# Mutating a minibinder against a bacterial radical SAM protein

A tryptophan in a target loop, lying against both a strand and a helix of the binder, is this site's most distinctive residue. The target is a bacterial Elp3/MiaA/NifB-like radical SAM core domain-containing protein, possibly just one domain of it.

Target sequence: MSKPIEATIKNQWIVANRGTKNPVDSQKPYGWLIEKERTAEGAIEDTAIIFLTNRECPFHCLMCDLWKNTTDKSVPIGAIPNQIKGVLKQMPKVKHLKLYNSGSFFDKNAIAIADYEAIADLLSGFETVIVESHPKFIDEKVLGFKKLLKPELQVAIGLETVHPEILKKLNKQMTLDDFEHSVNYLSQNGIKSRAFILLRTPFMSETEGIYWAKKSIDFAFNIGVECCTVIPVRAGNGAMDLLLQQGAFCLPNIQSLETVLEYGISLNNGRVFADIWDLEKFSNCQKCMEQKTIRLSKMNLTQQLTNHVNCTCEVV

Starting binder, 67 residues: MAFRMSFNTSSFNDDDRVVLEDMRRRFSDPGNPDVFTMSLFDLSKIRRKHSGSSSFFDRLLSFRFRR

The predicted pose of the binder on its target:
Amino acid sequence: MSKPIEATIKNQWIVANRGTKNPVDSQKPYGWLIEKERTAEGAIEDTAIIFLTNRECPFHCLMCDLWKNTTDKSVPIGAIPNQIKGVLKQMPKVKHLKLYNSGSFFDKNAIAIADYEAIADLLSGFETVIVESHPKFIDEKVLGFKKLLKPELQVAIGLETVHPEILKKLNKQMTLDDFEHSVNYLSQNGIKSRAFILLRTPFMSETEGIYWAKKSIDFAFNIGVECCTVIPVRAGNGAMDLLLQQGAFCLPNIQSLETVLEYGISLNNGRVFADIWDLEKFSNCQKCMEQKTIRLSKMNLTQQLTNHVNCTCEVV
Amino acid sequence: MAFRMSFNTSSFNDDDRVVLEDMRRRFSDPGNPDVFTMSLFDLSKIRRKHSGSSSFFDRLLSFRFRR
């Protein structure tokens, strides 16, 4: 009785404190982006991301802001292929493509199974296709889609944190066993996996944020994840802004992101990237922020440690 | 830290379009006003210039922690 009521109230609180959605068009993606990424083979190559527009994820994770560019109902059959086709006409040719749909590619209410063949037909010119998914949707649909693809399929999964109590507080509706089962399922079928890892969730100090990000990298590589991306946690989704105001959440320092990236690369167990998008919020000095962003970018592309940047504008 | 991008502008209001036109003048590819080549520092500079347009930059920059 109290357990189901508590879960409903927690979920309702997150939803009640989210902001409004952006207007979207079911026939158009949110956008596309091309940037360089270090491949598993050591090459630095262009990777495109298409940000697909589809129905909102059924989960209401505490930290998530991906729902902002989603529809309330499933998009029509053919809409997802049309979004991809439109981008491919405009975008330069690249070898690697991420199809990120603000949730789970294998959620049939977001991307209809009936569209899989049309999607796959559009992707034949790529070497690698990466999609994202929650463990709940990693099942035989993955193999069904893989059979249609000429490119190699990879799947990115939100791990978030291995802190057992905090993972529950994130309302992810996922256990570490669920995550491990999904990684094993993908590996057994020749599909590489990637993990998204959070630096400094709510309810963590700076030191705890570093510790649990490192432990999350350790766990991911131990179970066979090939690539980890470390993401500094932000406010901006409504619920997180309230936790920031209350002192239950604090932004991580850019130095902590450097520390975790250095650790992950030093393991030499797979690729580790830092999310370096918009790091101004994680530093008090524009010059330090810029120099450290350049350093982080170099470590991402080389997978090697680079010389420390000690900003002279920081006060003792 | 250079990247190339395009994004859906159909929902932009007049204030957003002032920022969009500034981006087109500075960063659009030759022959394609809807495709931009820029660095993360270029984004930082244009955000500071148009500091009253936080809604635009929330949509443009998207707090995408999965890339």

Every structure and effect on binding here comes from computation, not experiment. Each round mutates the binder in the best design so far and is compared with that design.

## Round 1: serine 11 to glycine, phenylalanine 63 to methionine

Q: Should I prioritize this pair?

A: Yes; predicted binding rises, and both mutations carry forward. In the binder's third helix, Phe63 had no steady partner, whereas flexible Met63 nestles against target Tyr30 and Phe51. Loop residue Gly11 loses most of serine's contact with target Pro23. The new nonpolar contact may explain the gain, but neither mutation is tested alone.

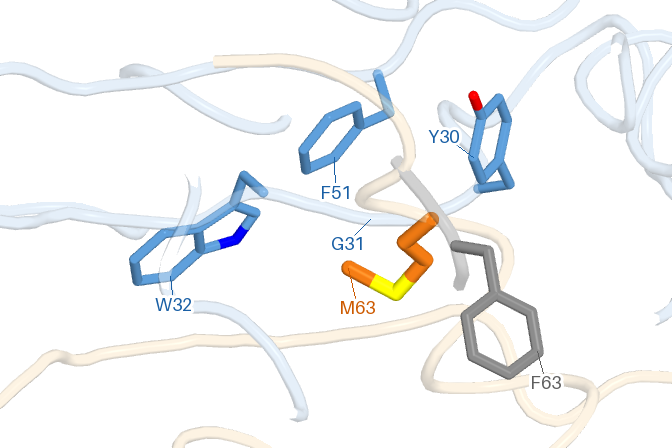
Phenylalanine 63 to methionine near target Tyr30, Gly31, Trp32 and Phe51, with the old side chain gray, the new orange and target residues blue. Each close-up shows one of several predicted models, with close polar atoms joined by dashes; a bond that most other predictions lack is treated as absent in the text.

## Round 2: phenylalanine 3 to serine, leucine 40 to methionine

Q: How does binding shift with this variant?

A: Predicted binding shifts far downward, so neither mutation stays. Phe3, on the binder's strand, lay against target Leu33 and Trp277; Leu40, in its second helix, met target Ile276 and Trp277. The variant cannot be placed reliably. Losing the ring or reshaping position 40 could each disrupt this hydrophobic cluster.

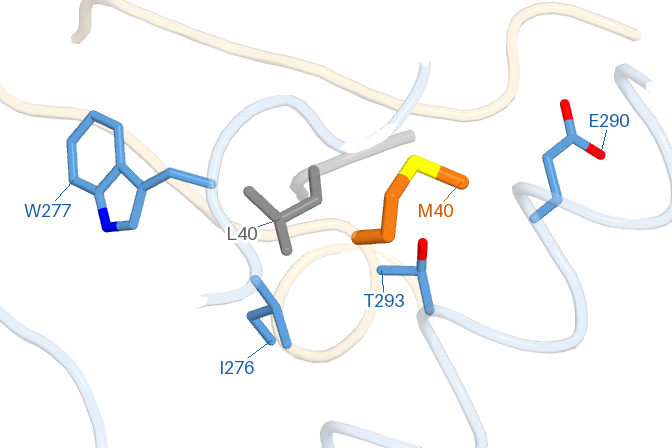
Leucine 40 to methionine, with target Ile276, Trp277, Glu290 and Thr293.

## Round 3: asparagine 8 to leucine, leucine 40 to asparagine

Q: What verdict would you give these mutations?

A: Strongly unfavourable; modelled binding plunges, and both are dropped. Loop residue Asn8 touched target Tyr30 and shared a backbone hydrogen bond with it. No dependable pose emerges. A polar amide at 40 probably suits target Ile276 and Trp277 poorly, though Leu8 may share the blame.

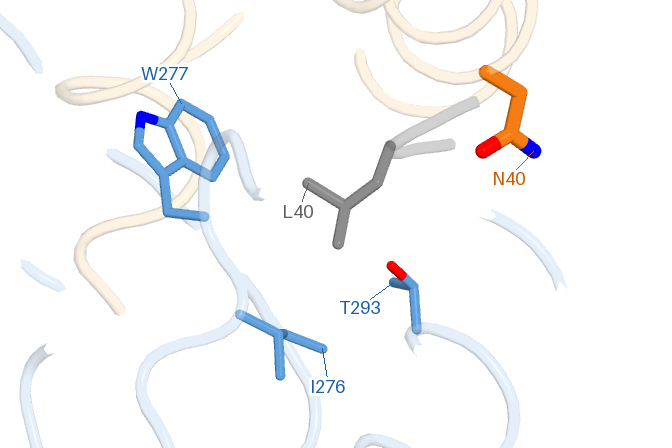
Leucine 40 to asparagine, overlaid on the earlier pose beside target Ile276, Trp277 and Thr293.

## Round 4: arginine 4 to methionine, arginine 67 to histidine

Q: Is this pair worth making first?

A: Not particularly; predicted binding is about the same, and neither is kept. On the strand, Met4 preserves arginine's backbone hydrogen bond to target Ile34 and contact with Pro92, adding contacts with target Trp32 and Ile34. Terminal His67 gives up arginine's salt bridge to target Glu35 and only grazes the surface. A gain and a loss may cancel.

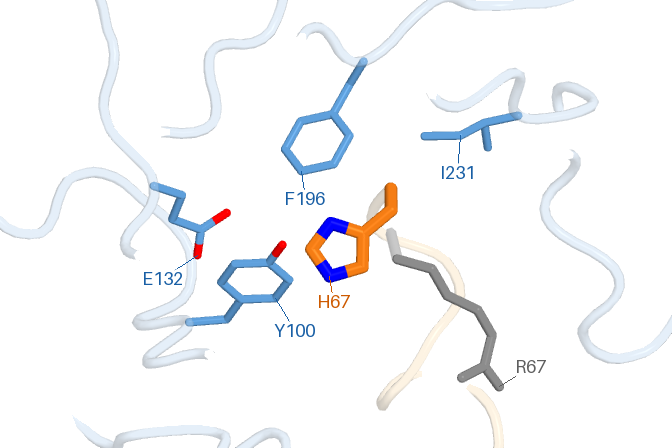
Arginine 67 to histidine, with target Tyr100, Glu132, Phe196 and Ile231.

## Round 5: asparagine 32 to glutamine, arginine 48 to lysine

Q: Does binding move with these substitutions?

A: It hardly shifts in the prediction, and both are set aside. Either amide at loop position 32 only brushes target Gln90. In the second helix, Lys48 retains arginine's hydrogen bond to target Gln286. Similar chemistry seems to do similar work.

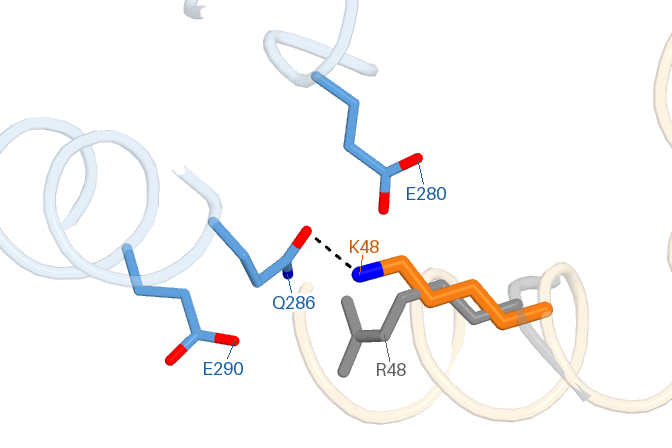
Arginine 48 to lysine, with target Glu280, Gln286 and Glu290.

## Round 6: leucine 40 to glutamate

Q: How would you judge this mutation?

A: Very unfavourable; computed binding collapses, so leucine stays. The model finds no trustworthy arrangement, and here a single mutation is responsible. Putting a charge against target Ile276 and Trp277 probably costs glutamate its surrounding water while forfeiting leucine's hydrophobic fit.

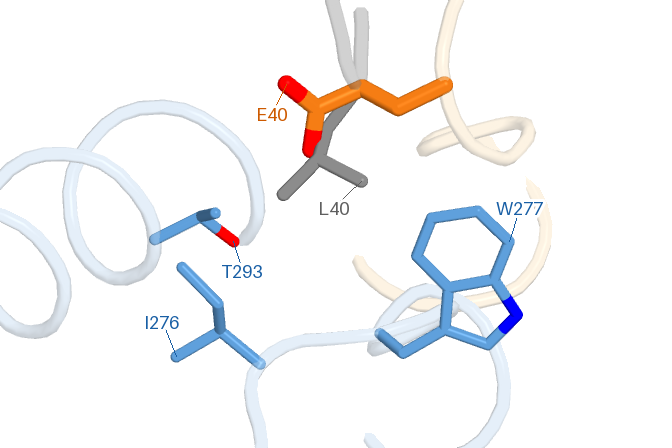
Leucine 40 to glutamate, overlaid on the earlier pose beside target Ile276, Trp277 and Thr293.

## Round 7: serine 44 to leucine

Q: Should this variant get priority?

A: There is no particular reason; expected binding is essentially unchanged, and serine remains. This second-helix position trades a hydrogen bond with target Glu280 for a nonpolar contact with target Met289. The two interactions may be worth about the same.

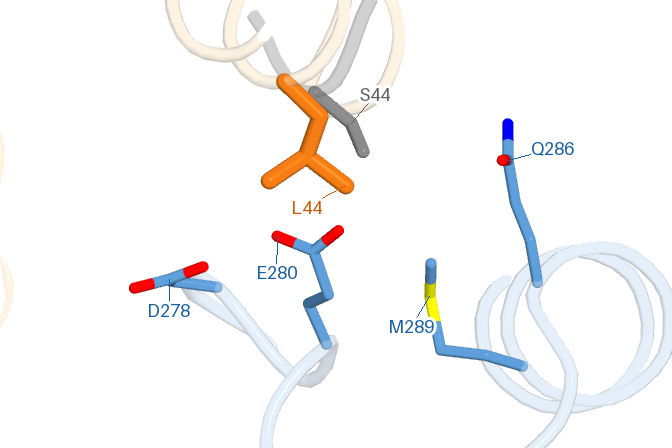
Serine 44 to leucine, with target Asp278, Glu280, Gln286 and Met289.

## Round 8: arginine 47 to lysine

Q: Can you tell me how binding responds?

A: Modelled binding stays roughly level, so arginine is retained. From the second helix, lysine forms the same salt bridges with target Asp278 and Glu280. This acidic patch appears to accept either long, positive side chain.

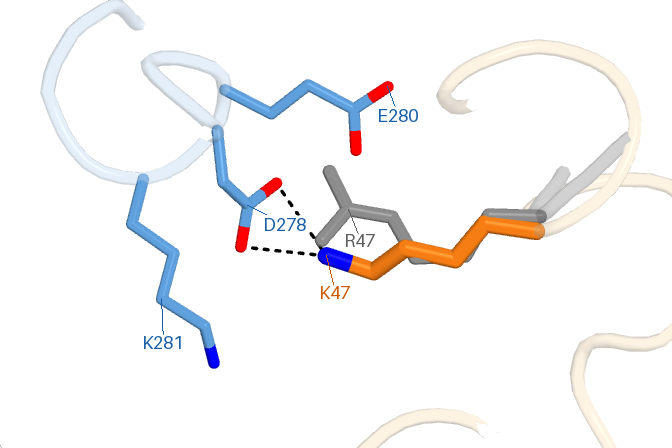
Arginine 47 to lysine, with target Asp278, Glu280 and Lys281.

## Round 9: phenylalanine 65 to isoleucine

Q: What is your verdict here?

A: Neutral; predicted binding is about flat, and the mutation is not adopted. In the binder's tail, Phe65 rested on target Leu66, while Ile65 merely skims target Asp275. The ring's contact apparently contributes little.

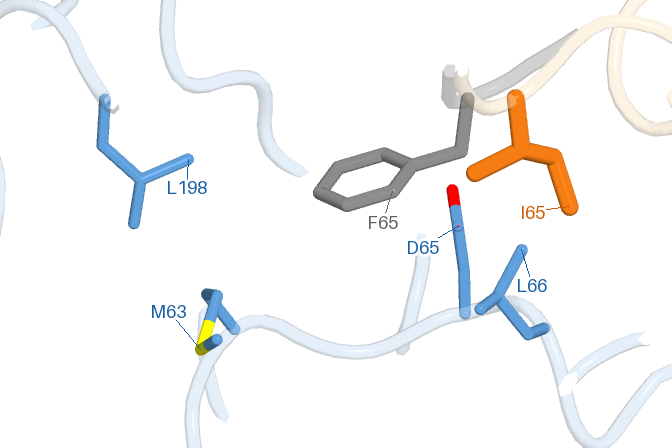
Phenylalanine 65 to isoleucine, with target Met63, Asp65, Leu66 and Leu198.

## Round 10: arginine 4 to aspartate, arginine 66 to tryptophan

Q: Should I move this pair up my list?

A: No; predicted binding falls sharply, and both are discarded. Arg4 bordered target Ile34 and Pro92, and tail residue Arg66 leaned on target Phe196 and Ile231. The variant's placement is too uncertain to read. Aspartate is a poor strand former and tryptophan may crowd the tail, but their effects cannot be separated.

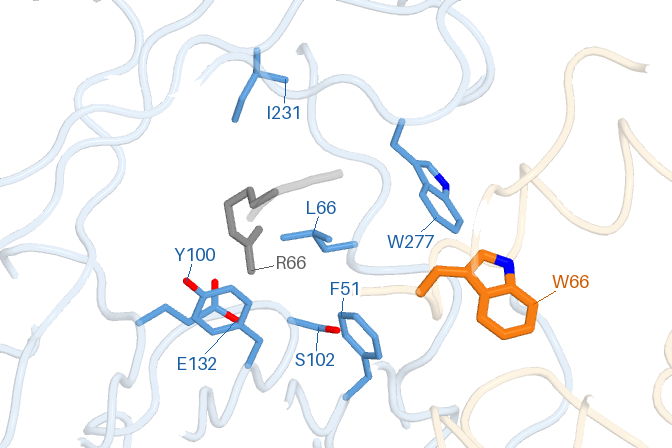
Arginine 66 to tryptophan, overlaid on the earlier pose among target Phe51, Leu66, Tyr100, Ile231 and Trp277.

## Round 11: asparagine 8 to phenylalanine, arginine 48 to methionine

Q: Which way, if any, does binding shift?

A: Downward in the model, so neither carries forward. Phe8 keeps the backbone bond to target Tyr30 and spreads across target Pro23, Val24, Asp25 and Lys28. Met48 loses the hydrogen bond to target Gln286. Either that loss or a ring beside charged residues could be costly; broader contact does not guarantee improvement.

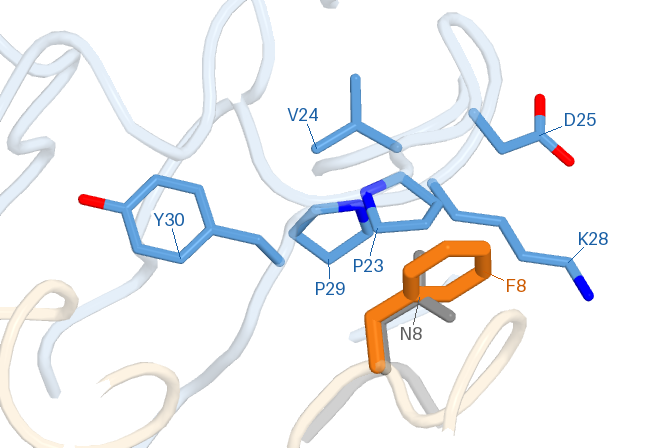
Asparagine 8 to phenylalanine, with target Pro23, Val24, Asp25, Lys28 and Tyr30.

## Round 12: arginine 47 to valine

Q: What verdict does this substitution earn?

A: Unfavourable; computed binding goes down, and arginine stays. Short, uncharged valine loses the salt bridges to target Asp278 and Glu280 and finds no lasting partner. Since lysine was tolerated, positive charge with enough reach is probably what matters.

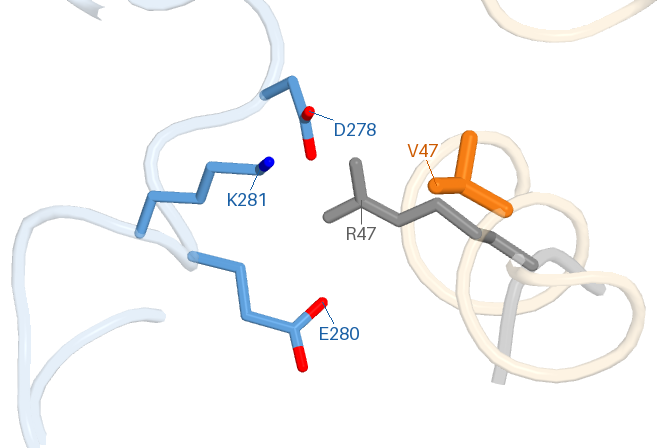
Arginine 47 to valine, with target Asp278, Glu280 and Lys281.

## Round 13: phenylalanine 3 to glutamate, methionine 5 to lysine

Q: Would you prioritize this variant?

A: No; predicted binding drops steeply, and neither mutation is kept. Both original strand residues covered target Leu33, with Phe3 also reaching target Trp277. No convincing complex is modelled. Charges likely suit this greasy surface badly, although neither is tested separately.

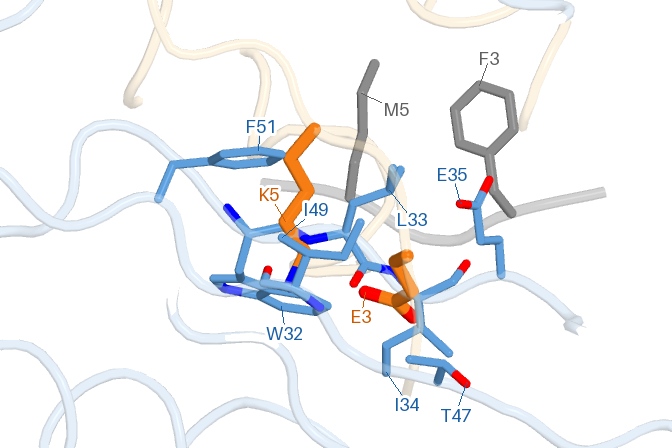
Phenylalanine 3 to glutamate and methionine 5 to lysine, overlaid on the earlier pose near target Trp32, Leu33, Ile34 and Glu35.

## Round 14: arginine 4 to leucine, serine 54 to arginine

Q: How does binding change with this pair?

A: Predicted binding shifts upward, and both join the best design so far. Leu4 keeps the backbone bond to target Ile34 and lies against target Trp32, Ile34 and Pro92. Third-helix position 54 has no consistent target contact before or after. Leucine's nonpolar fit is a plausible cause, but Met4 made the same contacts without a net gain, and Arg54 could act indirectly.

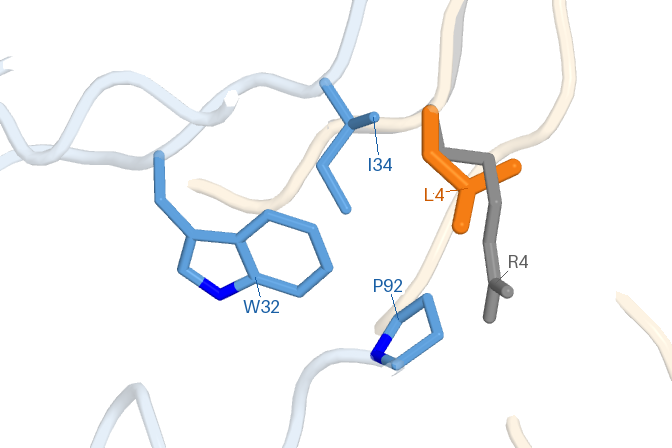
Arginine 4 to leucine, with target Trp32, Ile34 and Pro92.

## Round 15: phenylalanine 65 to serine

Q: How would you rate this mutation?

A: Favourable; modelled binding goes up, and serine is kept. Phe65 by now only grazes target Phe51, Tyr100 and Asp275, whereas Ser65 hydrogen-bonds to target Asp65. Binder Arg64 also gains contact with target Leu33 and Phe51. A small hydroxyl may settle the tail in a way that neither phenylalanine nor isoleucine can.

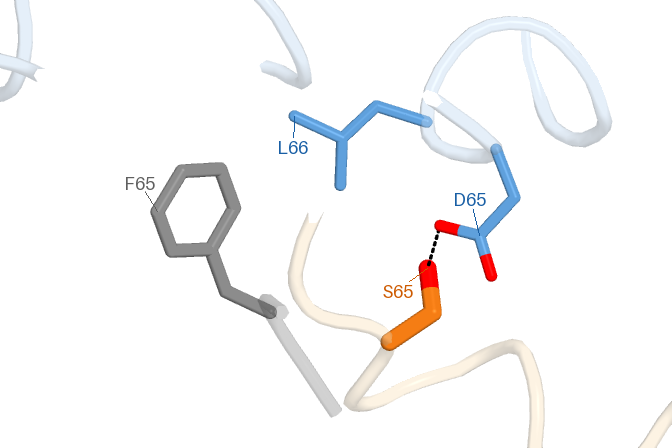
Phenylalanine 65 to serine, with target Asp65 and Leu66.

## The resulting design

The overall best carries Leu4, Gly11, Arg54, Met63 and Ser65. It is predicted to bind far better than the start, with a confidently modelled interface.

Final sequence: MAFLMSFNTSGFNDDDRVVLEDMRRRFSDPGNPDVFTMSLFDLSKIRRKHSGSRSFFDRLLSMRSRR

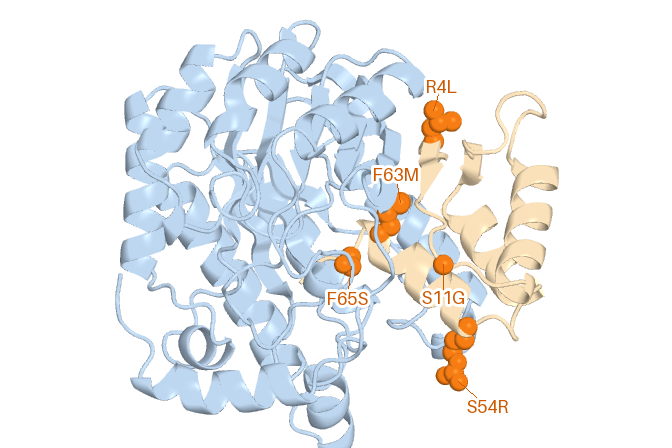
The final complex, with the target pale blue, the binder pale orange and side chains that differ from the start as orange spheres.

## What this target wants

The predictions favor a hydrophobic core of binder Phe3, Met5 and Leu40 against target Leu33, Ile276 and Trp277. Alongside it, the backbone of binder residues 4, 6 and 8 pairs with target Ile34, Trp32 and Tyr30. They also favor arginine or lysine at binder position 47, facing target Asp278 and Glu280, and serine at 65, bonding to target Asp65. Leucine at 4 and methionine at 63 suit nonpolar patches, though each arrived with another mutation. Position 44 accepts serine or leucine, and 48 accepts arginine or lysine.

The predictions argue most directly against a negative charge at binder position 40 and losing the positive charge at 47. With less certainty, because the mutations came in pairs, they also discourage polar residues at 3, 5 and 40, aspartate at 4, tryptophan at 66, and hydrophobic replacements at 8 and 48.